Substitutions in a minibinder against bacterial anthranilate synthase

Target, bacterial anthranilate synthase (possibly a single domain of it): MKRVVLLDNQDSFTHNLAEAIRRAGAGVHVLRNSAPADVVIARAEADQGVLVLSPGPGRPESAGCLFDVVRRAKGRIGTLGICLGHQAILAEAGAPIVSAGEIVHGRASVIEHDGQGPFTGLQTPLRVGRYHSLAAHVVPTGYVVHARVGSIVMAVSHAAAKQIGLQFHPESILTPEGDRILRRAIEVLS

Starting minibinder, 64 residues: QEDEEYRRREFRWELEDEVEEVLKLTNSSRVRRVARRYQRMLKRDLSYRQLREMYEKLRKIYYQ

Predicted complex (target, then binder):
Amino acid sequence: MKRVVLLDNQDSFTHNLAEAIRRAGAGVHVLRNSAPADVVIARAEADQGVLVLSPGPGRPESAGCLFDVVRRAKGRIGTLGICLGHQAILAEAGAPIVSAGEIVHGRASVIEHDGQGPFTGLQTPLRVGRYHSLAAHVVPTGYVVHARVGSIVMAVSHAAAKQIGLQFHPESILTPEGDRILRRAIEVLS
Amino acid sequence: QEDEEYRRREFRWELEDEVEEVLKLTNSSRVRRVARRYQRMLKRDLSYRQLREMYEKLRKIYYQ
């Protein structure tokens, strides 16, 4: 059984995300971002697991141990960032995290994707649920962009860093293919 | 306690938004009927467990 350590960044959807990861076939252990980064890293290493970084309020640089966890896991532990976690991955790598141009609160968007990484075997376009006011519009060297909405980077991966980021919420009702996207992402990062 | 209440309140608002968006997107009269019922129920003070059950039920019928 694949193992996931879910870093909870005070996310209102943490239970739904944990359930979605379980439906994708992985065991889940939840740690809050108030825990020290070394505890999170040690647990993920002990489980030989994938690290999932939850959504959450505020900016990625201010979310407890989140930034330190991203830095320490990079290239060592497969890491999936969702919304805030996606932003943390890109911010750590030097991308500006700025206004999305609007506040998106519980809306579906249609994305066209490249059929790679977390989208392997899925049709395009897909509908995805979004809850964010911040986004990346550019990515640092080495990151592959798999989907956008306008200028907003919606999905990325970096093979050497062992990272996947999703700006949208695969655990949302508004993301019908979310369980498959999570399963693909966890498989790629395992 | 305050963390749990914060999470419950935020989840309620988010579920309210998702129900509203489902109503805009669905072509199913069954889904619409259930989503409208949930929209009315969400005006009440529901427990986190009740909200989660509502989420899972709506998710299942919307994906059919």

The binder met the target with its first and third helices. Helix 1 ran from the target's Asp8 and Arg32, past Phe13 and Tyr131, to His105 and Arg107. Helix 3 lay against the target's His15, Asn16 and Arg23 and the loop around Ile173. All structures and changes in binding described here were computed, and none was checked by experiment. Each mutant was made from, and compared with, the baseline, meaning the best design up to that point.

Asp17→Ala, in binder helix 1, gave a far better predicted binder. Alanine rested against target His105 as aspartate had, while binder Trp13 and Glu14 gained contact with that histidine and binder Glu18 with target Phe13. A small, uncharged side chain probably let the helix settle more closely without burying a carboxylate. This mutant became the baseline.

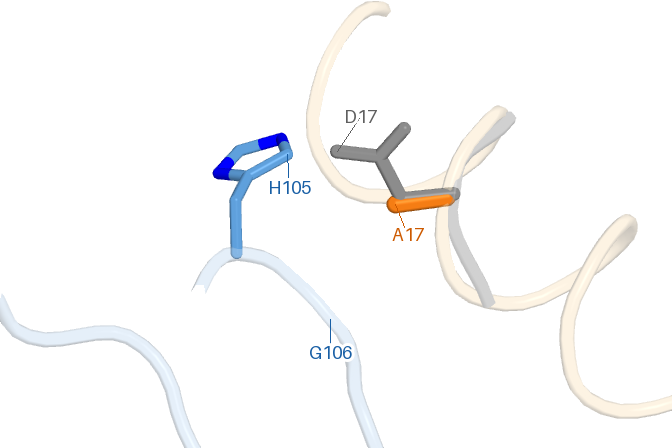
Asp17→Ala beside target His105 and Gly106, with the old side chain in gray, the new one in orange and target residues in blue. Each close-up shows one of several predicted models, with close polar atoms joined by dashes; a bond that most other predictions lack is treated as absent in the text.

Glu21→Arg, Arg59→Glu and Tyr62→Phe together were predicted to be severely damaging. In the baseline, binder Glu21 lay against target Arg107, binder Arg59 formed a salt bridge with target Asp179, and binder Tyr62 touched target Ile173. The charge reversals may have set like charges against each other, but the mutant could not be placed reliably, and no single substitution could be blamed.

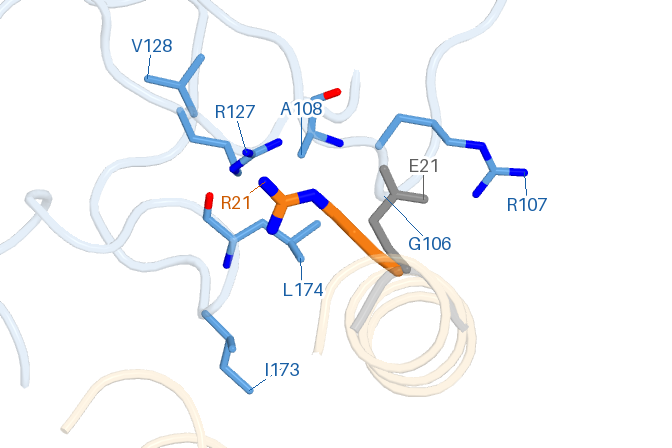
Glu21→Arg overlaid on the baseline pose, near target Arg107, Ala108, Arg127 and Leu174.

Glu21→Asn was computed to be strongly unfavorable. Glutamate had reached from helix 1 across target Arg107 and Leu174 to hydrogen-bond with the Ala108 backbone. Asparagine kept only the Leu174 contact and bonded to the target's Gly106 backbone instead. The position seemed to need glutamate's length, its negative charge beside the arginine, or both.

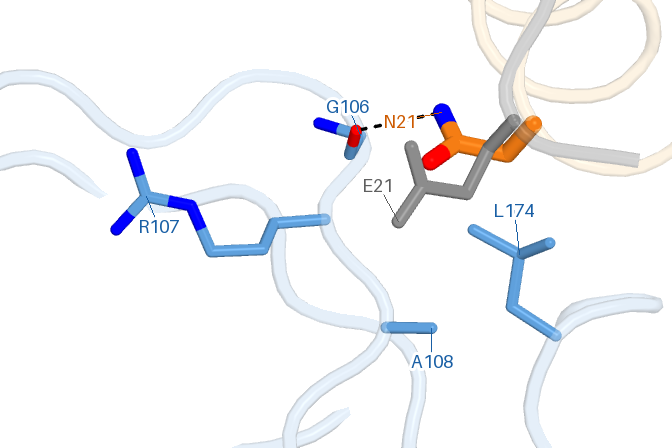
Glu21→Asn among target Gly106, Arg107, Ala108 and Leu174.

Combining Glu21→Phe, Tyr55→Gln and Arg59→His produced a much poorer predicted binder, with no dependable model of the complex. Binder Tyr55, in helix 3, had rested on target Asn16 and Ile173 and hydrogen-bonded to the Glu171 backbone. Losing that ring, or the charged side chains at binder positions 21 and 59, could each have contributed.

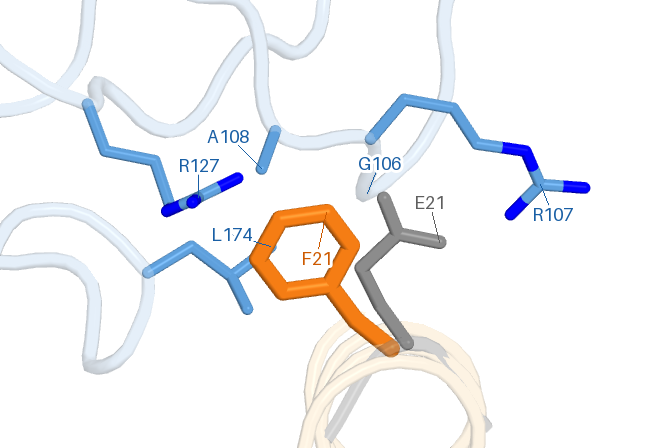
Glu21→Phe superimposed on the baseline pose, with target Arg107, Ala108, Arg127 and Leu174.

Trp13→Ser was predicted to be tolerated, with essentially no change in binding. This helix 1 residue kept its backbone hydrogen bond to target His105, and serine replaced the ring's packing with a side-chain hydrogen bond to the same histidine. The exchange appeared to be even, and the baseline kept tryptophan.

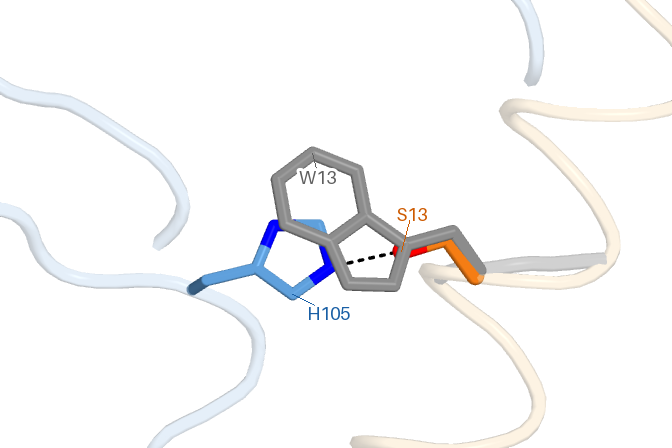
Trp13→Ser next to target His105.

Arg59→Ile, in helix 3, was computed to be highly unfavorable. Arginine had stretched along target Arg23 and Ile173 and paired with Asp179, despite the like charge of Arg23. A short, branched hydrocarbon presumably could not replace that long side chain with its polar tip, though the mutant's placement was too uncertain to show which loss mattered.

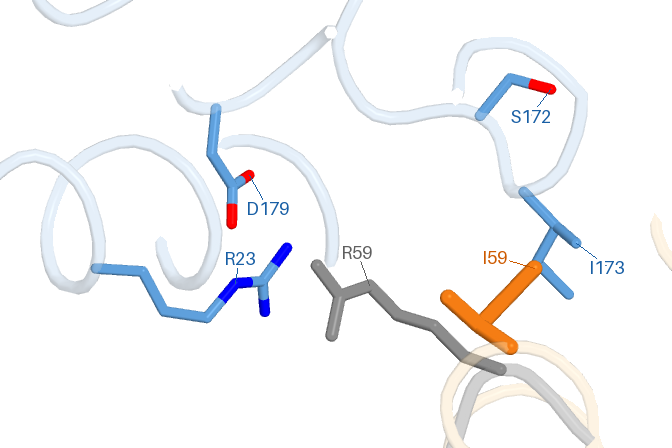
Arg59→Ile overlaid on the baseline pose, near target Arg23, Ile173 and Asp179.

The mutant carrying Ala17→Leu, Tyr55→Arg and Leu58→Ser was a far poorer predicted binder. Binder Tyr55 and Leu58 had both covered target Ile173, a hydrophobic side chain that polar replacements would be expected to suit less well. Leucine may also have crowded target His105. No trustworthy pose emerged, and these effects could not be separated.

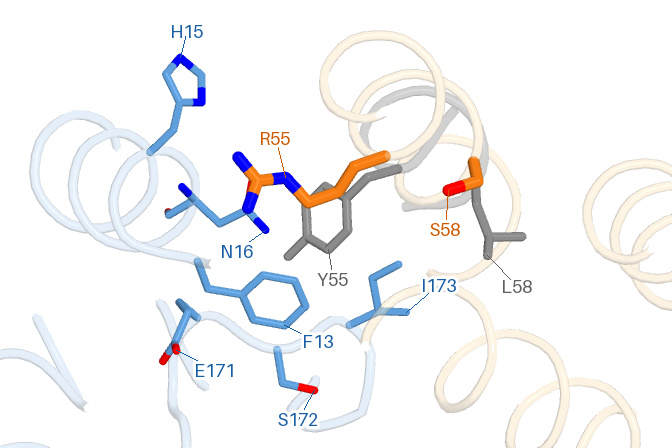
Tyr55→Arg and Leu58→Ser set onto the baseline pose, with target Phe13, Asn16, Glu171 and Ile173.

Val22→Ile, Arg59→His and Tyr62→Phe were jointly predicted to be very damaging. Binder Val22 had only grazed target Ile173 and Leu174, while binder Arg59 and Tyr62 both leaned on Ile173. The new contacts could not be established. Losing Arg59 was a plausible cause, given the isoleucine result, but the other substitutions were not tested alone.

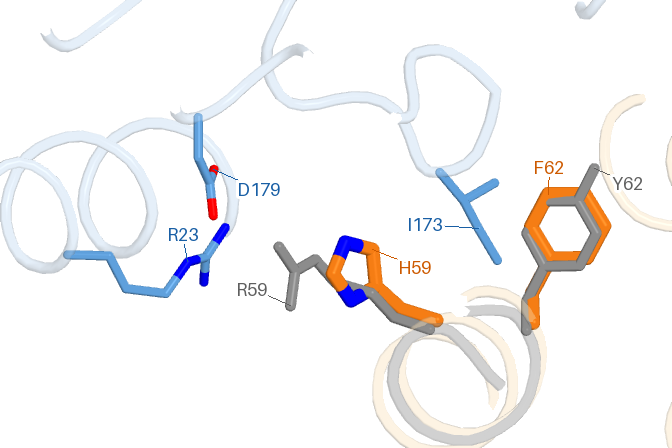
Arg59→His and Tyr62→Phe beside target Arg23, Ile173 and Asp179.

Glu14→Lys, in helix 1, was computed to be favorable. Lysine preserved the hydrogen bonds to target Ser12 and Tyr131 and the packing against Phe13 and Tyr131. It gave up contact with target His105 and added a salt bridge to target Asp11, suggesting that a positive charge better matched this acidic spot. Elsewhere, binder Glu18 and Tyr55 gained hydrogen bonds to the target's Ile173 backbone. Lys14 joined Ala17 in the baseline.

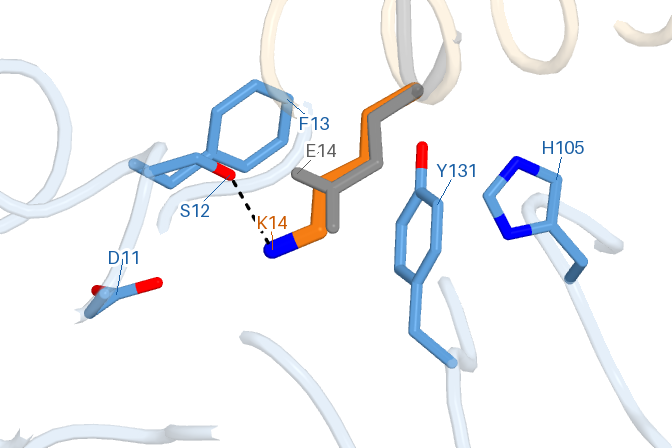
Glu14→Lys with target Asp11, Ser12, Phe13, His105 and Tyr131.

Asp3→Asn, Glu18→Ala and Glu21→Lys made a much poorer predicted binder, whose position on the target was unresolved. Binder Asp3 had formed a salt bridge with target Arg32, and binder Glu18 had hydrogen-bonded to target Tyr131, Ser172 and the Ile173 backbone. The substitutions removed these helix 1 carboxylates and may have brought lysine up against target Arg107. Their separate costs were unknown.

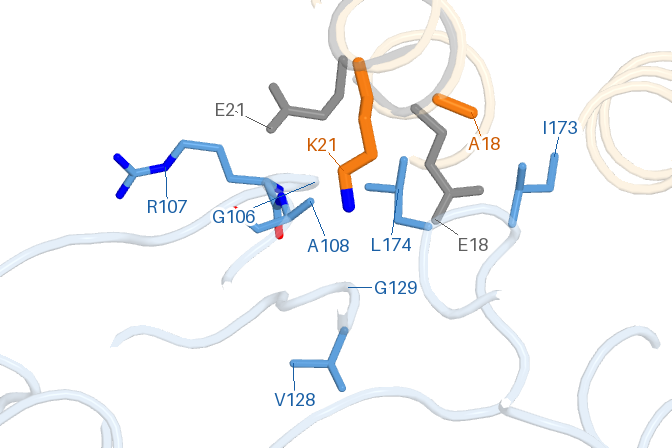
Glu18→Ala and Glu21→Lys superimposed on the baseline pose, near target Arg107, Ala108, Ile173 and Leu174.

Ile61→Leu was computed to be neutral. Neither side chain at this helix 3 position made lasting contact with the target, which probably explained why the swap mattered so little. Isoleucine stayed.

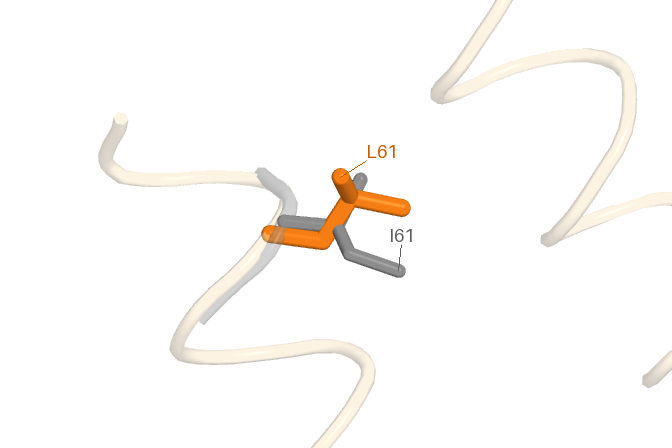
Ile61→Leu, with no target residue near enough to draw.

Tyr55→Trp left predicted binding about where it was. Tryptophan still lay against target Asn16 and Ile173 but lacked tyrosine's hydrogen bonds to the Glu171 and Ile173 backbone. Aromatic packing may have been the main job here, or the larger ring may have offset the lost bonds. The baseline was unchanged.

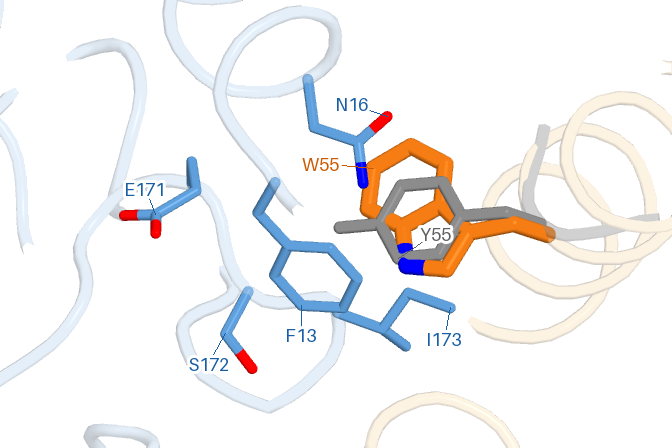
Tyr55→Trp among target Phe13, Asn16, Glu171 and Ile173.

Glu18→Asn was predicted to be tolerated, without a gain. Asparagine kept the hydrogen bond to target Tyr131 and touched Ile173 and Leu174, but lost the bonds to Ser172 and the Ile173 backbone and the contact with Phe13. Other contacts came and went, with binder Asp3 reaching target Gln10 and binder Tyr6 meeting target Pro57, perhaps in compensation. Glutamate was retained.

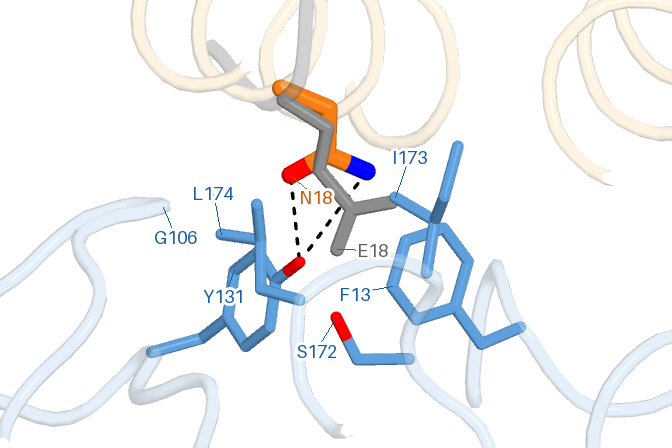
Glu18→Asn with target Phe13, Tyr131, Ser172, Ile173 and Leu174.

Arg52→Tyr, Tyr55→Trp and Tyr63→His, all in helix 3, were together predicted to be advantageous. Binder Tyr52 lost arginine's hydrogen bond to target His15 but lay across both His15 and Asn16, and binder Trp55 covered target Asn16 and Ile173. Binder His63 kept the packing on target Ile173 and Pro176 and the bond to the Ile173 backbone, while dropping those to Ser172 and Thr175. Binder Arg59 also lost its salt bridge to target Asp179, so that bridge was apparently not its only value.

Broader aromatic packing may have outweighed these losses, but the contacts did not clearly explain the gain. Trp55 alone had been neutral, which pointed to the other substitutions or to the combination. All three entered the baseline.

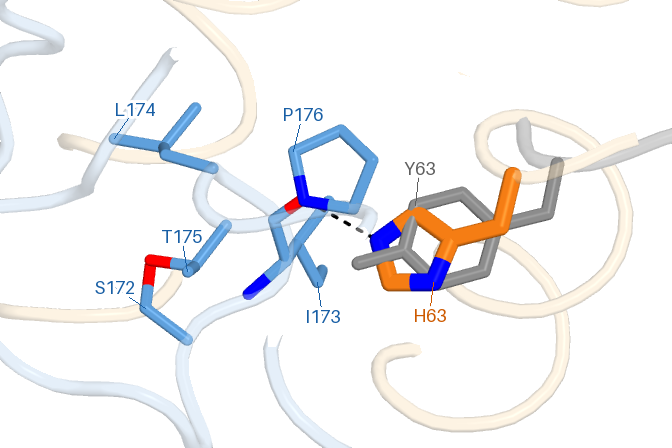
Tyr63→His beside the target stretch from Ser172 to Pro176.

With Tyr48→His, the design was an equally good predicted binder. This helix 3 tyrosine had only brushed target His15 and Asn16, and histidine made no persistent contact, so the position seemed peripheral. Binder Glu18 lost touch with target Phe13 at no evident cost. The substitution was not adopted.

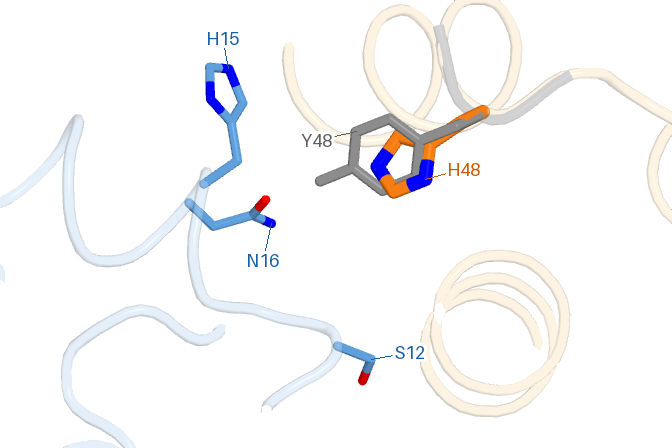
Tyr48→His near target Ser12, His15 and Asn16.

Ala17→Ser made no appreciable difference to computed binding. Serine stayed against target His105, hydrogen-bonded to it and reached Gly106, while binder Trp13 lost its backbone bond to that histidine. The result fitted a preference for a small, uncharged residue, polar or not. Alanine remained.

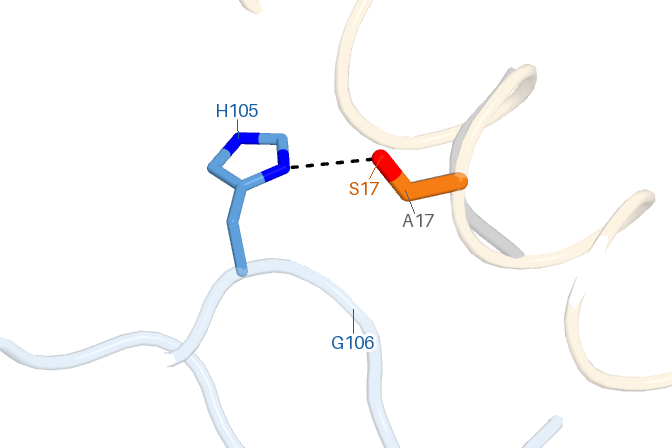
Ala17→Ser beside target His105 and Gly106.

The best design overall carried Glu14→Lys, Asp17→Ala, Arg52→Tyr, Tyr55→Trp and Tyr63→His. It was a far better predicted binder than the starting design, and its interface was modelled with confidence.

Final sequence: QEDEEYRRREFRWKLEAEVEEVLKLTNSSRVRRVARRYQRMLKRDLSYRQLYEMWEKLRKIYHQ

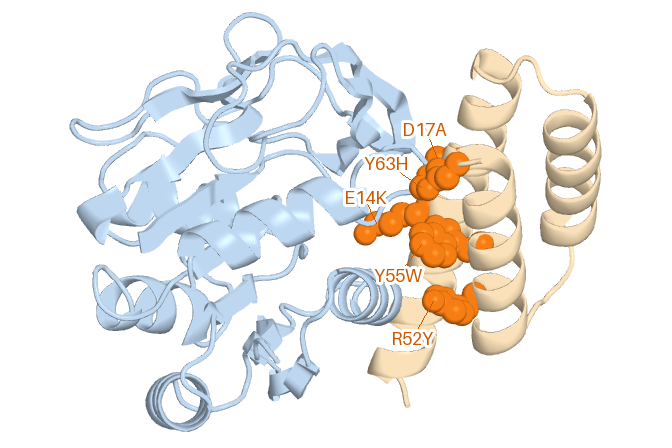
The whole final complex, with the target in pale blue, the binder in pale orange and the side chains that differ from the start as orange spheres.

On binder helix 1, the predictions favored a small, uncharged residue at position 17 against target His105, lysine at 14 within reach of target Asp11, and glutamate at 21 beside target Arg107 and Ala108. Binder position 18 accepted glutamate or asparagine, both of which bonded to target Tyr131. Binder Asp3 and Arg7 kept salt bridges to target Arg32 and Asp8, respectively, though neither was tested alone.

On helix 3, the predictions favored arginine at 59, an aromatic ring at 55, and Tyr52, Trp55 and His63 as a set, with binder Leu58 and Tyr62 helping to enclose target Ile173. The substitutions tried at binder positions 13, 48 and 61 mattered little. The choices to avoid were aspartate at 17 and replacement of Glu21 or Arg59, since every mutant lacking either of those two residues was a far poorer predicted binder. Evidence from a combined mutant also argued, less firmly, against trading the hydrophobic cover over target Ile173 for charged or small polar side chains.